Client: The target is the LTD domain of the Caenorhabditis elegans intermediate filament protein ifa-2. The site is mostly loops, with a few strand residues.

Target sequence: SRTSYQRSAKGNVAIKETSPEGKFVILENTHRAKEEPLGDWKLKRKIDGKREIVFTFPSDYILHPFQSVKIFARGQGIANPPEVLIFEGDETFGVGANVQTILYNNKGEERATHIQRQ

Starting antibody Fv: VH: QVQLVQSGAEVKKPGSSVKVSCKASGYTFTGSSISWVRQAPGQGLEWIGGIIPFIDLINYNAKFQGRVTITVDKSTTTAYMELSSLRSEDTAVYFCARRNNISAARGMDVWGQGTTVTVSS VL: DIQMTQSPSSLSASVGDRVTITCKASQSIDNRLAWYQQKPGKAPKFLIYAASNLQSGVPDRFSGSGSGTDFTLTISSLQPEDFATYFCQQSLIYPWTFGQGTKLEIK

Structure prediction before any mutation:
């Protein structure tokens, strides 16, 4: 079978990669000079229209110019802030055929998407 | 104790170069960024540039682009700023400053003592 | 580059006075504004981050407010040690830039 991906971003922060095994999500700041304050921003994943998983950024988090951040599910990696964060809510970010990952700012506005379809 | 200790005062002739060191101690060096800021006599603060070691990002103020080089030596936890083609208007106190970058929206919370660079013929 | 303009450039005040210093950015910097205090011959001292948060060890007579383009530093009751030059600084977009400074002097 074939898996397709569709991504979009309304600003400088993009969802670069989601692990098909539910191990991690990677975001990146694509701007060379602008810091992106992501404090209290939320990364939401909806798995096959059923399960929703929510990761919330620490309140003072900044994604620096050209920085990537890798967010591992609990037990899937070792924390190394600011480069590596842990989603403590579950040992997985979920696995499914149709997975919608959306980044919301601290006002609840959609800023980036990554959609997996199988 | 978090500390930045800078090299001593320099007297330079126009056209020469100066390299100022900034030795960091008391914190995880690679987890923070270092900026260089100067202050001419009686004047305000001017950001020269900075380095974020963990992502190898260096940013320079365009005013100094081509004349300034910022480097770090991770093994000695020392940052350096070298300014070339010196002019009399480069006479200033040069500061290094640490920004805590553990993802906090913080300013430059630790400063070195300053290095006076005097450029005169 | 983002220009930071402070008002006033200098100010005379007495111990016990309430003092307000303003800082204006040429474009929105959200809350990415810091305040520093500098005494002659010394390095700047960090006071406030993210527009309104006091750095550890800073007396609570200091306060900051604002977001977007307009920011204020307030000292609610001046003490003798508060006479200094104050700088604002934006840290949203490189190059980082400072205001020109506000010199606070004894009246």
């Amino acid at each position: 079978s074939r898996t397709s991906y569709q991504r979009s971003a309304k600003g400088n922060v993009a969802i670069k990669e989601t692990s098909p095994e539910g191990k991690f999500v990677i975001l990146e700041n694509t701007h060379r000079a602008k810091e992106e304050p992501l404090g209290d921003w939320k990364l939401k994943r909806k798995i096959d229209g059923k399960r929703e998983i929510v990761f919330t950024f620490p309140s003072d988090y900044i994604l620096h110019p050209f920085q990537s951040v890798k967010i591992f599910a609990r037990g899937q990696g070792i924390a190394n802030p600011p480069e590596v964060l842990i989603f403590e809510g579950d040992e997985t970010f979920g696995v499914g055929a149709n997975v919608q990952t959306i980044l919301y700012n601290n006002k609840g506005e959609e800023r980036a998407t990554h959609i997996q379809r199988q | 104790q978090v500390q930045l200790v800078q090299s001593g005062a320099e007297v330079k002739k126009p056209g020469s170069s100066v390299k100022v060191s900034c030795k960091a101690s008391g914190y995880t060096f690679t987890g923070s960024s270092i900026s260089w800021v100067r202050q001419a006599p009686g004047q305000g603060l001017e950001w020269i540039g900075g380095i974020i070691p963990f992502i190898d990002l260096i940013n320079y103020n365009a005013k100094f682009q081509g004349r300034v080089t910022i480097t770090v030596d991770k093994s000695t936890t020392t940052a350096y700023m070298e300014l070339s083609s010196l002019r009399s208007e480069d006479t200033a106190v040069y500061f290094c400053a640490r920004r805590n970058n553990i993802s906090a929206a913080r300013g430059m919370d630790v400063w070195g003592q300053g290095t006076t660079v005097t450029v005169s013929s | 580059d983002i220009q930071m303009t402070q008002s006033p450039s200098s100010l005379s005040a007495s111990v016990g006075d309430r003092v307000t210093i303003t800082c204006k950015a040429s474009q929105s910097i959200d809350n990415r504004l810091a305040w520093y205090q500098q005494k002659p011959g010394k390095a700047p001292k960090f006071l406030i981050y993210a527009a309104s948060n006091l750095q550890s060890g800073v007396p609570d007579r200091f306060s900051g407010s604002g977001s977007g383009t307009d920011f204020t530093l307030t000292i609610s009751s001046l003490q003798p040690e508060d006479f200094a030059t104050y700088f604002c600084q934006q840290s949203l977009i490189y190059p980082w830039t400072f205001g020109q400074g506000t010199k606070l002097e004894i009246k």

Consultant: The structures here are computed rather than measured, as is every verdict on whether binding rises, falls or holds. Numbering is sequential along each chain.

At the start, heavy R99 and light R32 form salt bridges with target E35. Light CDR3 lies along target A33 to E35, heavy CDR3 meets target D60 and Y61, and heavy CDR2 covers target H64, P65, Q67, P82 and E83. Each round edits the incumbent, the best design so far.

Client: Does heavy N59E help or hurt?

Consultant: It is predicted to hurt. This CDR2 asparagine only grazes target R32, and with glutamate no reliable complex emerges. An acid near an arginine looks attractive, so the contacts don't explain the loss. The starting design stays.

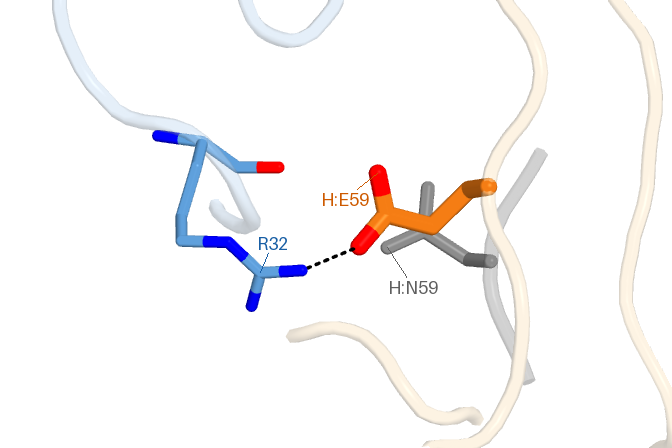
Heavy N59E beside target R32, with the old side chain gray, the new one orange and the target's residues blue. Dashes in these pictures mark polar contacts in a single prediction; the text goes by what most predictions agree on, which may be fewer bonds.

Client: Does heavy A104S make a better or a worse binder?

Consultant: Neither; predicted binding stays comparable, and the edit is set aside. In CDR3, serine keeps alanine's backbone hydrogen bond to target D60 and adds a bond to the backbone of target I62. Contacts with target H64 also grow, but heavy I55 leaves target Q67 and light R32 loses its salt bridge. These changes may cancel.

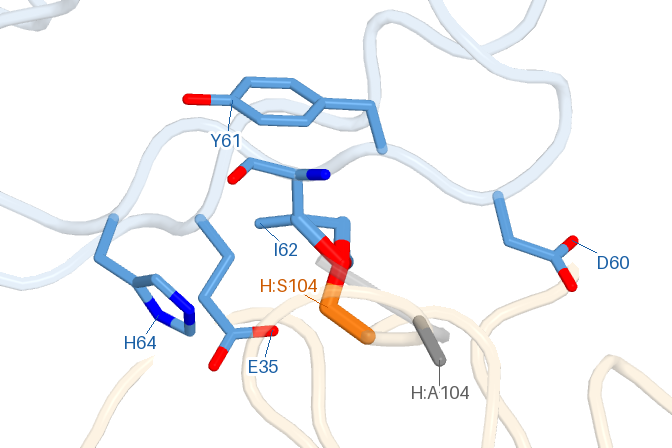
Heavy A104S with target E35, D60, Y61, I62 and H64.

Client: Is it true that heavy N101T leaves binding unaffected?

Consultant: No, predicted binding drops, so asparagine stays. It lightly touches target H64 from CDR3, whereas the threonine variant cannot be placed with confidence. Branching close to the backbone may fit poorly here.

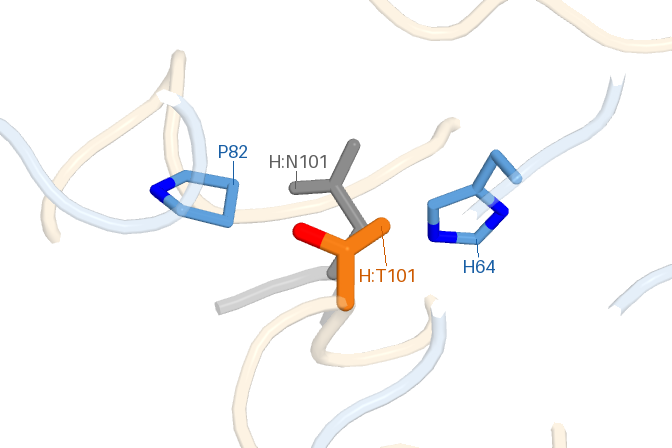
Heavy N101T with target H64 and P82.

Client: Would heavy N101L bind less well than the incumbent?

Consultant: No, it is predicted to bind better, and it becomes the incumbent. Leucine turns that light touch into packing against target H64. A nonpolar surface on the histidine ring plausibly outweighs the loss of light Y94's hydrogen bond to target E35.

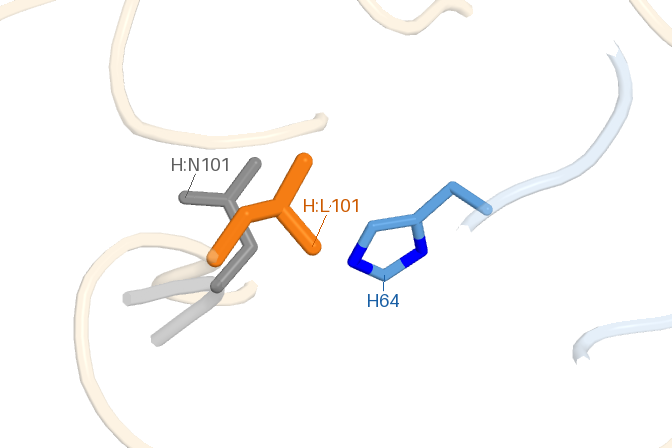
Heavy N101L beside target H64.

Client: Does heavy L101Q compromise recognition of the target?

Consultant: Yes, severely, in the prediction. Leucine rests on target H64, while glutamine yields no trustworthy pose. Together with asparagine and threonine, this suggests that polar side chains suit the spot less well. Leucine stays.

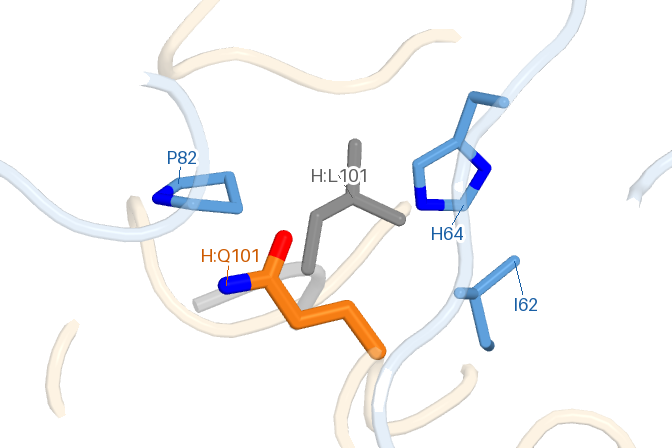
Heavy L101Q with target I62, H64 and P82.

Client: In which direction do heavy N59Y, A104N and A105M, together with light I93D, push binding?

Consultant: Sharply downward, as modelled, so none is kept. In the incumbent, heavy N59 hydrogen-bonds to the backbone of target R32, heavy A104 skims target D60, heavy A105 sits against target I62, and light I93 lies on target A33 and K34. The variant has no dependable pose. Larger side chains may crowd the interface, but no single edit can be blamed.

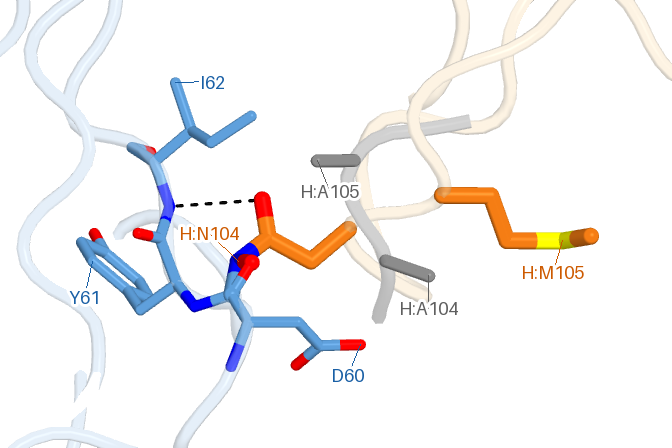
Heavy A104N and A105M with target D60, Y61 and I62.

Client: Does heavy R99M help or hurt?

Consultant: It hurts predicted binding badly. This CDR3 arginine forms a salt bridge with target E35, which neutral methionine cannot supply, and no convincing complex remains. The charge pair probably anchors the interface, and arginine stays.

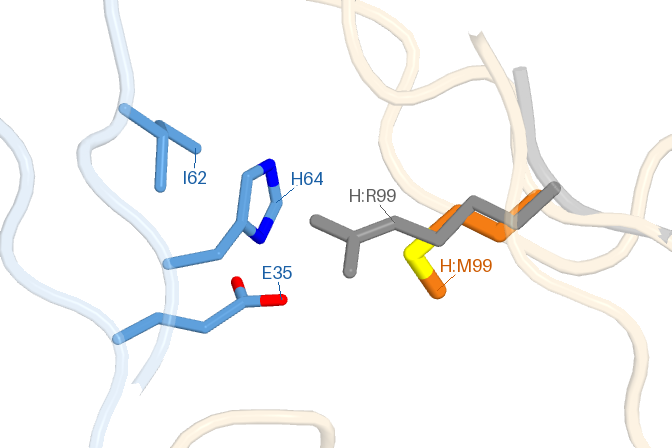
Heavy R99M with target E35, I62 and H64.

Client: Do heavy I55N, I58T, A104S and A105P together make a better or a worse binder?

Consultant: A far better one by prediction, and all four carry forward. In CDR2, position 55 trades packing on target Q67 for a hydrogen bond to the backbone of target P65. Position 58, previously without steady contact, now brushes target R32. In CDR3, serine hydrogen-bonds to target D60, which alanine hardly reaches, while proline gives up the contact with target I62.

Nearby, heavy F54 replaces heavy I52 against target H64, the backbone of heavy L101 bonds to that histidine, and heavy R106 bonds to the backbone of target D60. Both loops seem to settle more favorably, but the credit belongs to the group. A104S alone makes little difference in its earlier round.

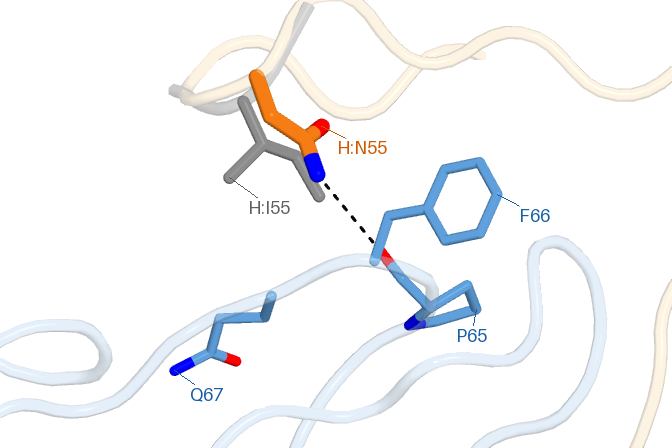
Heavy I55N with target P65, F66 and Q67.

Client: Is it true that light I93Q leaves binding unaffected?

Consultant: Yes, predicted binding is essentially unaffected, so isoleucine stays. It lies against target A33 and K34, while glutamine keeps only the K34 contact. This position's packing on A33 appears dispensable.

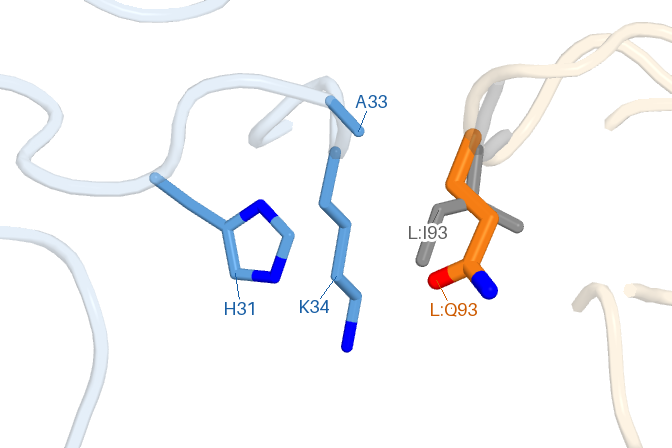
Light I93Q with target H31, A33 and K34.

Client: Would a variant with heavy N55L and T58V plus light L92D and I93E bind less well than the incumbent?

Consultant: Yes, far less well by prediction, and the set is dropped. No reliable pose shows its new contacts. The heavy edits remove polar groups, including the asparagine that bonds to target P65. The light edits put adjacent acids where nonpolar side chains rest on target K34. Either could matter, and this round cannot separate them.

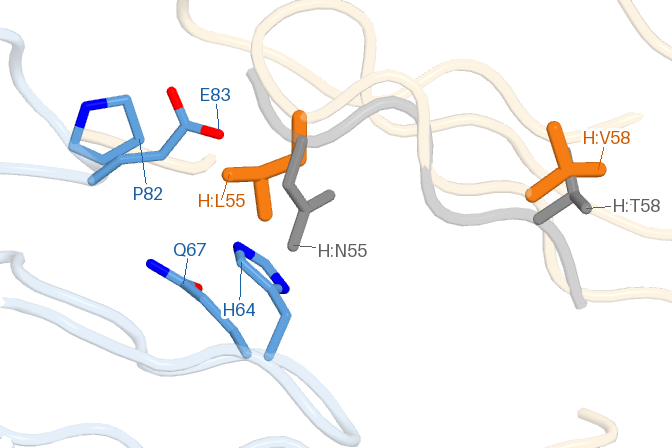
Heavy N55L and T58V, with the old binder laid onto the new pose, near target H64, Q67, P82 and E83.

Client: Does light L92D alone compromise recognition?

Consultant: No, predicted recognition improves slightly, and the edit joins the incumbent. Aspartate replaces leucine's packing on target K34 with a salt bridge and keeps the backbone hydrogen bond to target E35. The charge pairing may explain the small gain. It also suggests that this edit alone does not cause the previous round's loss.

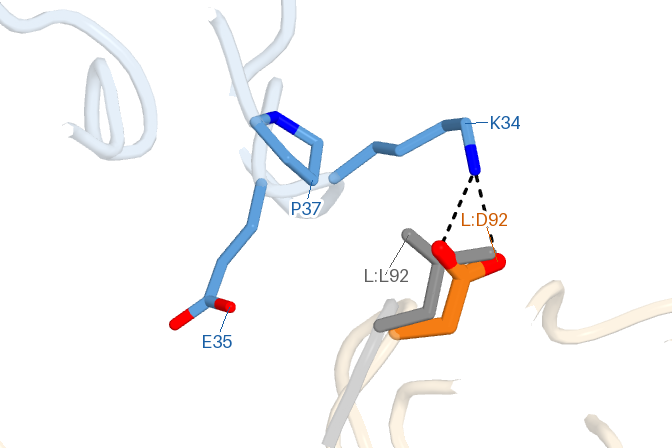
Light L92D with target K34, E35 and P37.

Client: In which direction does light R32E push binding?

Consultant: Steeply downward in the prediction, so arginine stays. In the incumbent, this CDR1 residue rests on target P37, close to the similarly charged target K34. Glutamate keeps the P37 contact but brings negative charge near target E35, probably the costlier repulsion. Farther away, heavy F54 loses target H64 and P82, and heavy N55 loses its bond to target P65.

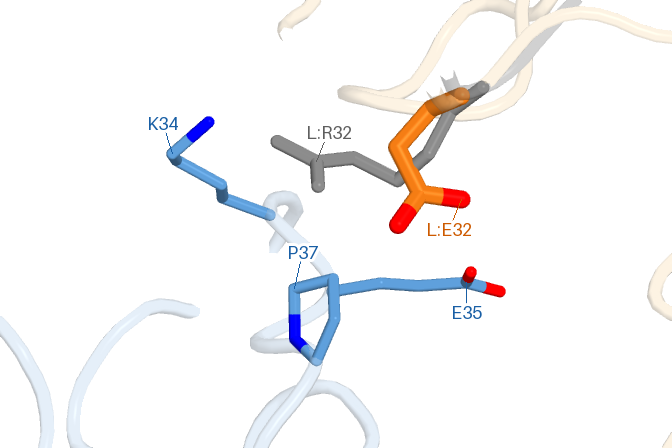
Light R32E with target K34, E35 and P37.

Client: Does light S91D help or hurt?

Consultant: It is predicted to hurt greatly, and serine stays. Either residue makes only glancing contact with target E35, so direct contacts explain little. Another acid near that glutamate may shift the fit, which would be consistent with heavy F54 and I102 losing their packing on target P82 and P81, respectively.

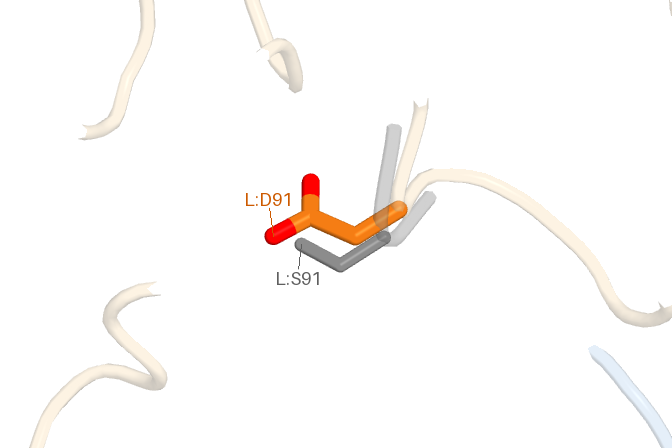
Light S91D, with no target residue close enough to be drawn.

Client: Does light D92W make a better or a worse binder?

Consultant: Neither; modelled binding is comparable, so aspartate stays. Tryptophan leans on target K34, giving up both the salt bridge and the backbone bond to target E35. Its broad ring may compensate by covering the lysine, so a charge here appears optional.

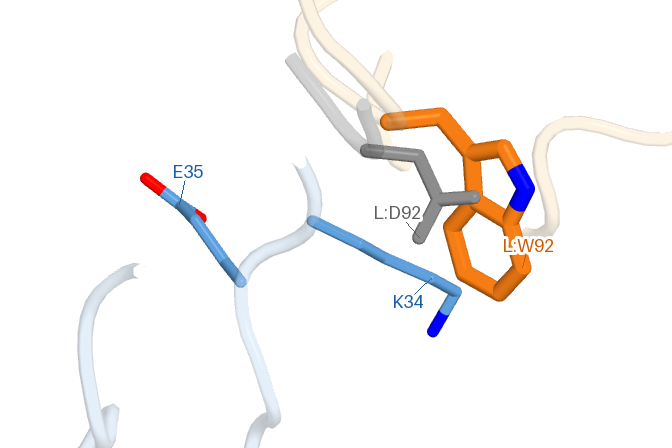
Light D92W with target K34 and E35.

Client: Which design is best overall?

Consultant: The one carrying heavy I55N, I58T, N101L, A104S and A105P with light L92D. It is predicted to bind far better than the start, and its interface is modelled with confidence.

Final sequence: VH: QVQLVQSGAEVKKPGSSVKVSCKASGYTFTGSSISWVRQAPGQGLEWIGGIIPFNDLTNYNAKFQGRVTITVDKSTTTAYMELSSLRSEDTAVYFCARRNLISSPRGMDVWGQGTTVTVSS VL: DIQMTQSPSSLSASVGDRVTITCKASQSIDNRLAWYQQKPGKAPKFLIYAASNLQSGVPDRFSGSGSGTDFTLTISSLQPEDFATYFCQQSDIYPWTFGQGTKLEIK

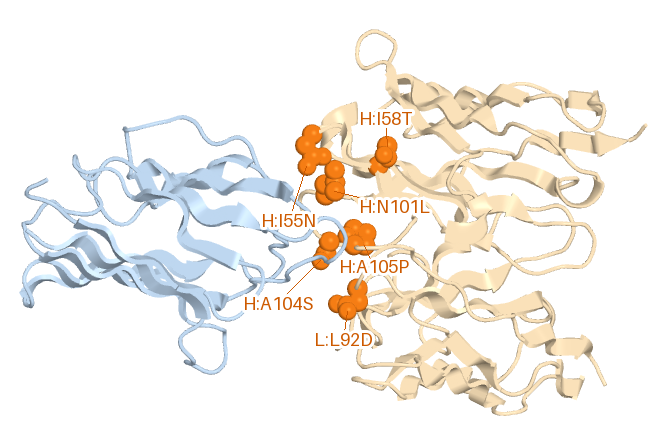
The whole final complex, with the target pale blue, the binder pale orange and side chains that differ from the start as orange spheres.

Client: What does this target want from a binder?

Consultant: The predictions favor arginine at heavy 99 to pair with target E35, and nonpolar packing on target H64 from leucine at heavy 101. Aromatic heavy F54 covers that histidine and target P82, while light Y94 lies on target A33 and P65, though neither is tested by an edit. Small hydrogen-bonding side chains at heavy 55 and 104, facing target P65 and D60, are favored as a group with heavy T58 and P105.

There is more freedom around target K34, where light 92 accepts aspartate or tryptophan and light 93 accepts isoleucine or glutamine. The predictions argue against polar side chains at heavy 101, glutamate at heavy 59, and acids at light 32 or 91, close to target E35.